The starting design was a nanobody of 112 residues, modelled against the succinoglycan biosynthesis protein ExoI from the Rhizobium/Agrobacterium group. All structures were computed, and effects on binding were assessed from those predictions, not measured.

The target sequence, possibly a single domain of the protein: MFLAGIVWLAFTQAAHATPVEYFELREGAVLESGDTWSLHGQRYRLYGVQSCLRGTVFTNNVGVKQDCGGASLAVLVAFIRDTHPSCAPIAKASSITYVVCFATIAGERLDLGTMLIAEGYAFAALDARGLPINTVYSVAEQQARNRKVGLWQFPDIAHPAILLGRAAKSDQERSK

The starting binder: EVQLVESGGGLVQAGGSLRLSCVASGITVKGRLMAWYRQPPGNERDWVATIGETWTLYADSVKGRFTVSRDNAKNTLYLQMNSLEPEDTATYYCWDARKFIWGQGTLVTVSS

The two are predicted to dock like this:
Amino acid sequence: MFLAGIVWLAFTQAAHATPVEYFELREGAVLESGDTWSLHGQRYRLYGVQSCLRGTVFTNNVGVKQDCGGASLAVLVAFIRDTHPSCAPIAKASSITYVVCFATIAGERLDLGTMLIAEGYAFAALDARGLPINTVYSVAEQQARNRKVGLWQFPDIAHPAILLGRAAKSDQERSK
Amino acid sequence: EVQLVESGGGLVQAGGSLRLSCVASGITVKGRLMAWYRQPPGNERDWVATIGETWTLYADSVKGRFTVSRDNAKNTLYLQMNSLEPEDTATYYCWDARKFIWGQGTLVTVSS
């Protein structure tokens, strides 16, 4: 029995390389926050992830107030340096390209958004109705919150989605 | 082992239609963030469409002509392509955002 797949594979080998739509999140990127950066004039954002906003604070274990947005950005920097994540675009809106990124750790491709949220250094983003944009991230956030890891260990941590909801309401009123 | 297998490509005249299929094994397509990409001959790969839990998004070049959907019972992702143009000629790839894997691709040729 001749394998029709052999003819198919010959066609694919001759016409196609494995798609490489991944680009590295690496040095040269200007980090704006724990979920957003710019590179060569293009803005990128992790899909479904919301980091702490700059200017918001939490009180650490020795009673000192720290900037939550700065803490989130520092964690992202460390992840980039340690794992060299790869990213693929999954949506484009105006001036922002939304991406999903992964790091290869011990031979496994692990979603960057999941790792940040599961470790408690980012939050699941919500849509305009207050629903999770990505349910997998919502589950990871609930687990991180229940385990009190990362930022969740601090009782005065403010969920950034609540703050963004207030800001979005103000922007709507101003733009009318 | 996770695998994505695209099919349904072929030769079609401009203005025609094709439906591509991506059969998944080792994962369940229901509610999963998945996408279609295409690589025109001699060119870089372009994003085409994304399907999430409750939403779909399309590249401007295909909006209104292409529709991404899924059949959970068959564990299959679809790309319905209408009003095809010669510039739609490409190898089309299915992609999964949780495992970061591609299928082998299916060739679509649109003749004028």

Numbering runs sequentially along each chain, not by an antibody scheme. The binder sat against the target strand around I90, which it touched with L33, W47, T50 and W95. Its CDR2 loop reached target Y47 and T135, while CDR3 met Y22 and neighbouring strands. This was the first working design, against which mutants were compared until one replaced it.

The first mutant carried L57F in CDR2, where the leucine only grazed target A91. With this replacement in the sequence, predicted affinity was lower, and leucine stayed. The mutant could not be placed reliably on the target, so there were no contacts to explain the loss.

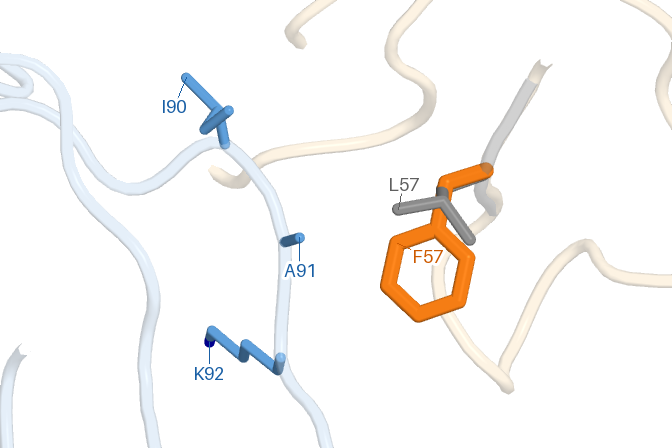
Binder L57F laid onto the earlier pose near target I90, A91 and K92, with the old side chain gray, the new one orange and target residues blue. Dashes in these pictures mark polar contacts in a single prediction; some don't hold up in repeat predictions, and the text doesn't count them.

R98Q removed a positive charge from CDR3, where the arginine rested against target V136. Compared with the working design, its predicted binding was judged worse, and it was set aside. No dependable pose emerged. The long arginine side chain may have been a useful support in this setting.

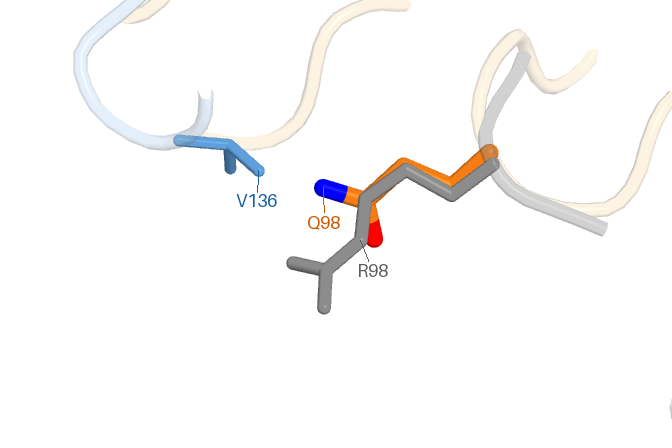
Binder R98Q beside target V136.

F100Y added a hydroxyl to a CDR3 ring that lay against target V100, C101, F102, R109 and D111. The same residue's backbone made hydrogen bonds to target Y22 and R109. The mutant lost predicted affinity and was dropped. Its placement was uncertain, but a partly nonpolar site might offer a hydroxyl neither room nor a partner.

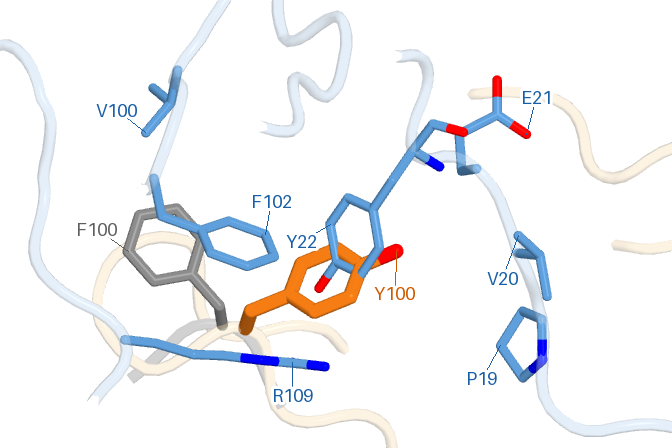
Binder F100Y laid onto the earlier pose among target P19, V20, E21, Y22, V100, F102 and R109.

In CDR1, L33F enlarged a leucine that touched target Y47 and I90. Once it was in place, affinity was expected to be lower, so leucine was retained. No trustworthy arrangement was found; perhaps the rigid ring was too bulky to fit between those residues.

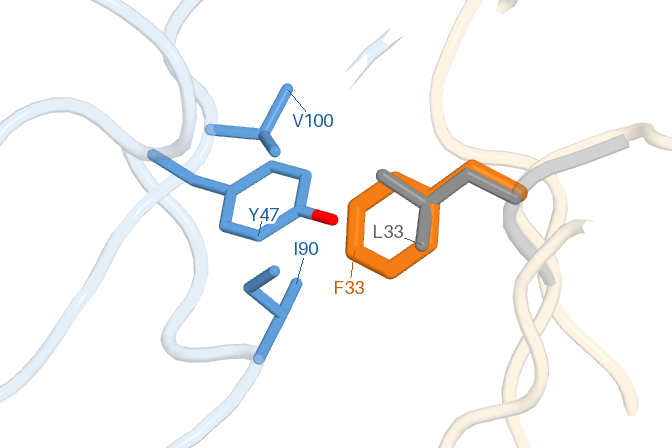
Binder L33F laid onto the earlier pose near target Y47, I90 and V100.

F100L exchanged the ring lying against target V100 and F102 for a smaller, branched side chain. Its modelled binding was judged worse than the working design's, and it was not kept. The pose was unresolved, but since leucine is also hydrophobic, the result suggested that this site needed more than a nonpolar surface.

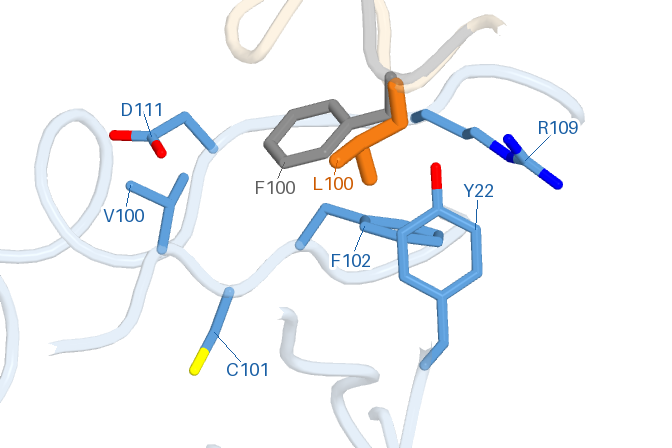
Binder F100L laid onto the earlier pose near target Y22, V100, F102 and R109.

F100I replaced the same ring, in the same target patch, with a side chain that branches next to the backbone. This mutant lost predicted affinity, and phenylalanine stayed. It had no reliable pose either. Isoleucine probably could not reproduce the ring's broad, flat face.

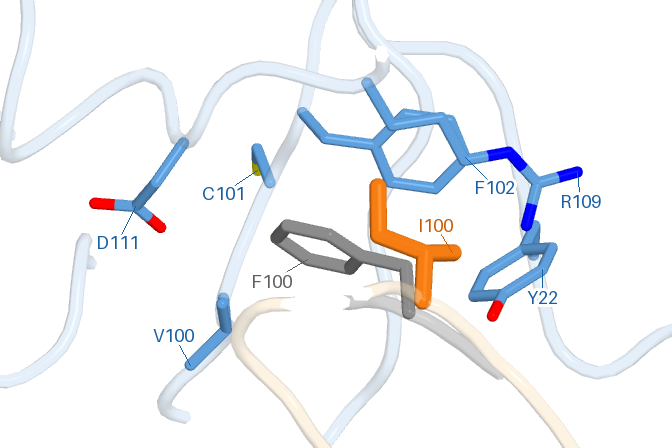
Binder F100I laid onto the earlier pose near target V100, C101, F102 and R109.

W55Y changed a CDR2 tryptophan that both leaned on target Y47 and hydrogen-bonded to it. With tyrosine there, predicted affinity was much higher, and the mutant became the working design. Y55 preserved both interactions with target Y47 and added a hydrogen bond to the backbone of target I133, while binder W95 gained contact with target V100. The smaller ring, tipped with a hydroxyl, seemed to reach a polar partner that tryptophan had missed.

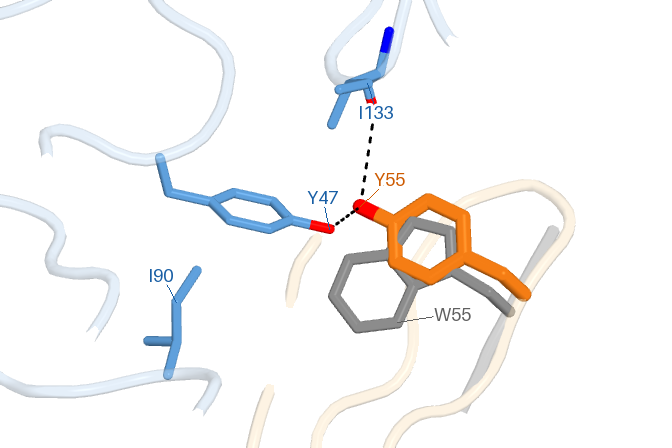
Binder W55Y with target Y47, I90 and I133.

F100I was then made alongside Y55, removing the ring that still touched target V100, F102, R109 and D111. Against the new working design, its computed binding was judged far worse, and it was discarded. Again no convincing pose formed. The gain in CDR2 apparently could not compensate for losing the ring in CDR3.

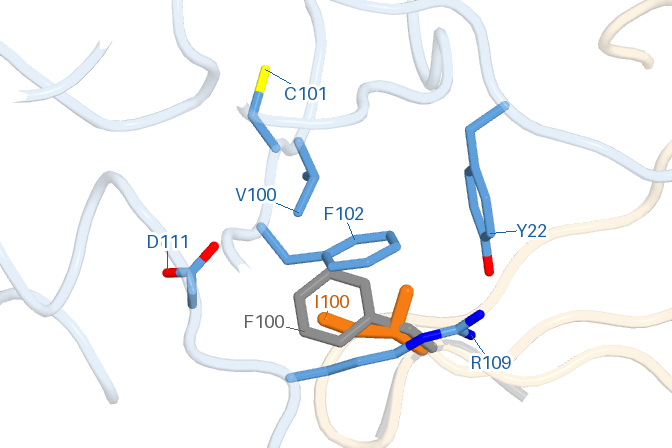
Binder F100I laid onto the earlier pose near target Y22, F102, R109 and D111.

R98Q was also repeated, with the arginine now only brushing target V136. The mutant gained predicted affinity, so Q98 joined Y55 in the working design. Glutamine made equally little contact with V136. Elsewhere, binder R45 gained packing and a salt bridge with target E21, and binder T54 formed a hydrogen bond to target R129. The benefit therefore looked indirect, and arginine may have become easier to spare once its own contact had faded.

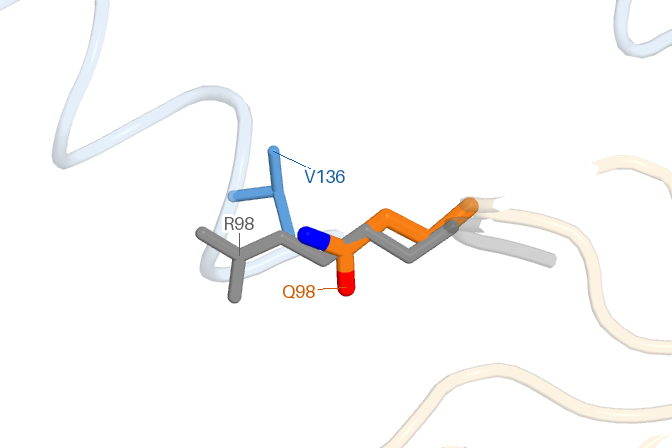
Binder R98Q next to target V136.

L57M put a flexible, unbranched side chain in place of the leucine, which now rested on target Y47. With methionine present, expected affinity was about unchanged, and the working design stood. M57 lay against target A91 instead, and the bond from binder T54 to target R129 disappeared. This looked like a trade of similarly useful contacts.

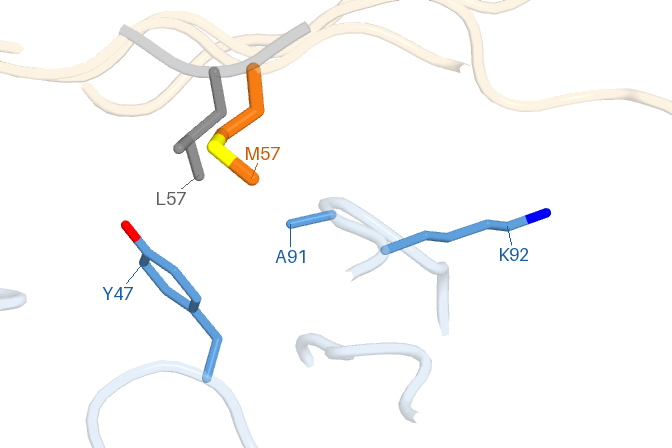
Binder L57M with target Y47, A91 and K92.

E53D shortened an acidic CDR2 residue that scarcely reached target T135. Its predicted binding was judged roughly equivalent to the working design's, and glutamate remained. Aspartate also just skimmed T135. Keeping the charge at such a marginal contact probably left little to change.

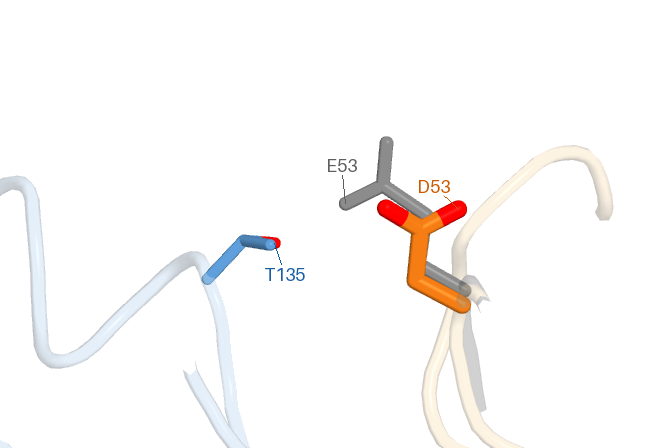
Binder E53D beside target T135.

Y55F removed the hydroxyl from a tyrosine that touched target Y47 and I133 and hydrogen-bonded to Y47 and the I133 backbone. The mutant lost a great deal of predicted affinity and was rejected. F55 still lay against Y47, but both hydrogen bonds and the I133 contact were gone, as was the bond from binder T54 to target R129. Because the side chains differ only by the hydroxyl, this pointed strongly to that group's importance.

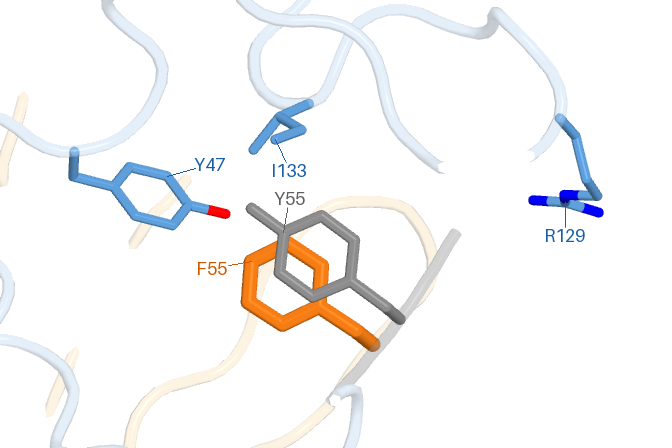
Binder Y55F with target Y47, R129 and I133.

T50V altered a CDR2 threonine that sat against target I90 and hydrogen-bonded to its backbone. Once valine was in the sequence, predicted affinity was much lower, and threonine was kept. The complex could not be modelled with confidence. Valine has nearly the same shape, with a methyl in place of the hydroxyl, so the missing hydrogen bond was the likely cause.

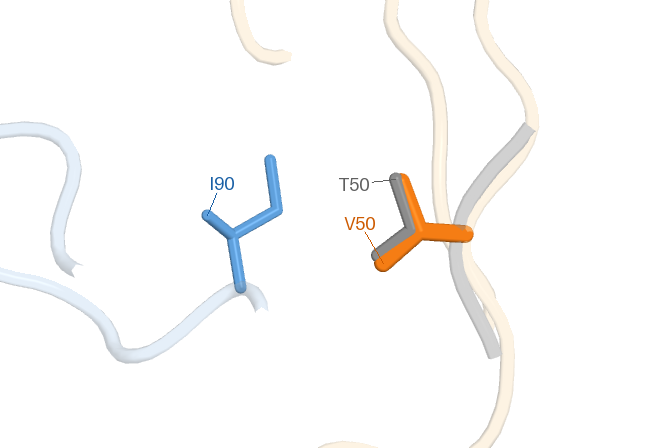
Binder T50V laid onto the earlier pose beside target I90.

L57F was next made in the design carrying Y55 and Q98, where the leucine contacted target Y47. Its modelled binding was judged better, and it became the working design. F57 spanned target Y47 and A91, and hydrogen bonds appeared from binder E53 to target T135 and from binder Y55 to target D127. In exchange, binder L33 lost its contact with target I90, R45 its salt bridge to target E21, and T54 its bond to target R129. The smaller residue at nearby position 55 may have made room for a ring that had earlier been unfavorable, although no mutant separated the influence of Y55 from that of Q98.

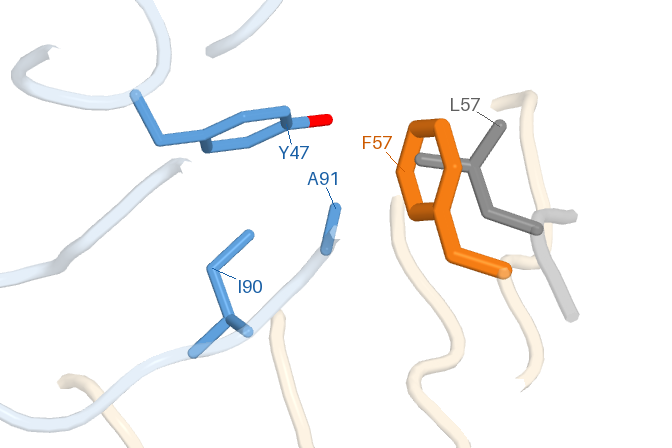
Binder L57F with target Y47, I90 and A91.

F100V put a short, branched side chain where the ring met target V100, F102, R109 and D111. The mutant lost predicted affinity and was not carried forward. The binder shifted: its new valine touched target Y22, F102 and R109, keeping the backbone hydrogen bond to R109 but not to Y22, while binder A97 reached target V100. The rearrangement seemed to make up only partly for the ring.

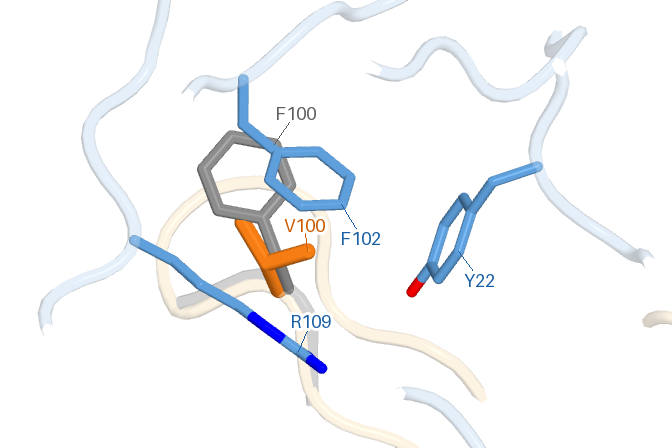
Binder F100V near target Y22, F102 and R109, with the old binder laid onto the new pose.

T50I placed a larger, nonpolar side chain where threonine touched target I90 and bonded to its backbone. With this replacement, computed affinity was far lower, and the working design was unchanged. No reliable pose was obtained. As with valine, loss of the hydroxyl was a plausible reason, here possibly compounded by bulk.

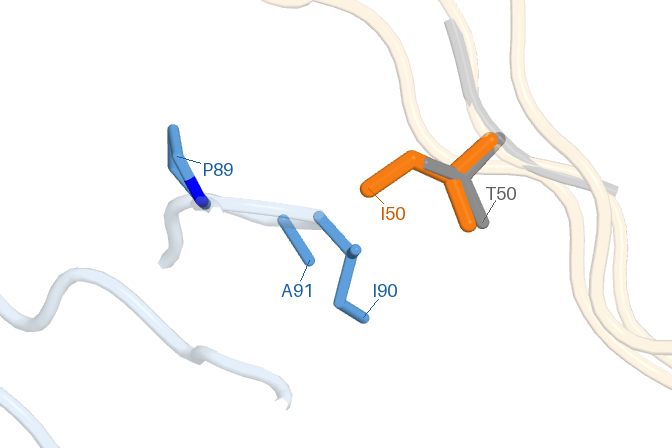
Binder T50I laid onto the earlier pose near target P89, I90 and A91.

The best design overall was W55Y+L57F+R98Q. Its interface was modelled with confidence, and it was predicted to bind far better than the starting design.

Its sequence: EVQLVESGGGLVQAGGSLRLSCVASGITVKGRLMAWYRQPPGNERDWVATIGETYTFYADSVKGRFTVSRDNAKNTLYLQMNSLEPEDTATYYCWDAQKFIWGQGTLVTVSS

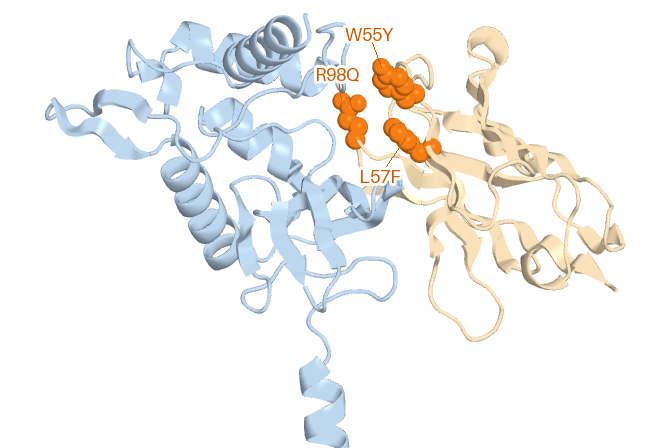
The whole final complex, with the target pale blue, the binder pale orange and the side chains of W55Y+L57F+R98Q as orange spheres.

The predictions favored a binder with phenylalanine at position 100, against target V100, F102, R109 and D111; threonine at 50, bonded to the backbone of target I90; and tyrosine at 55, whose hydrogen-bond partner in the best design was target D127. Binder Y37, W47, W95 and W102 supplied further contacts around target P89, I90 and Y22, though they were never varied. With Y55 present, glutamine was favored at 98, and with both present, phenylalanine at 57. Each had lowered predicted affinity in the starting design, so those preferences depended on context. Position 53 accepted either acidic residue when tested. The predictions argued against removing the hydroxyl at 50 or 55, enlarging L33 to phenylalanine, or exchanging F100 for tyrosine or a branched aliphatic side chain.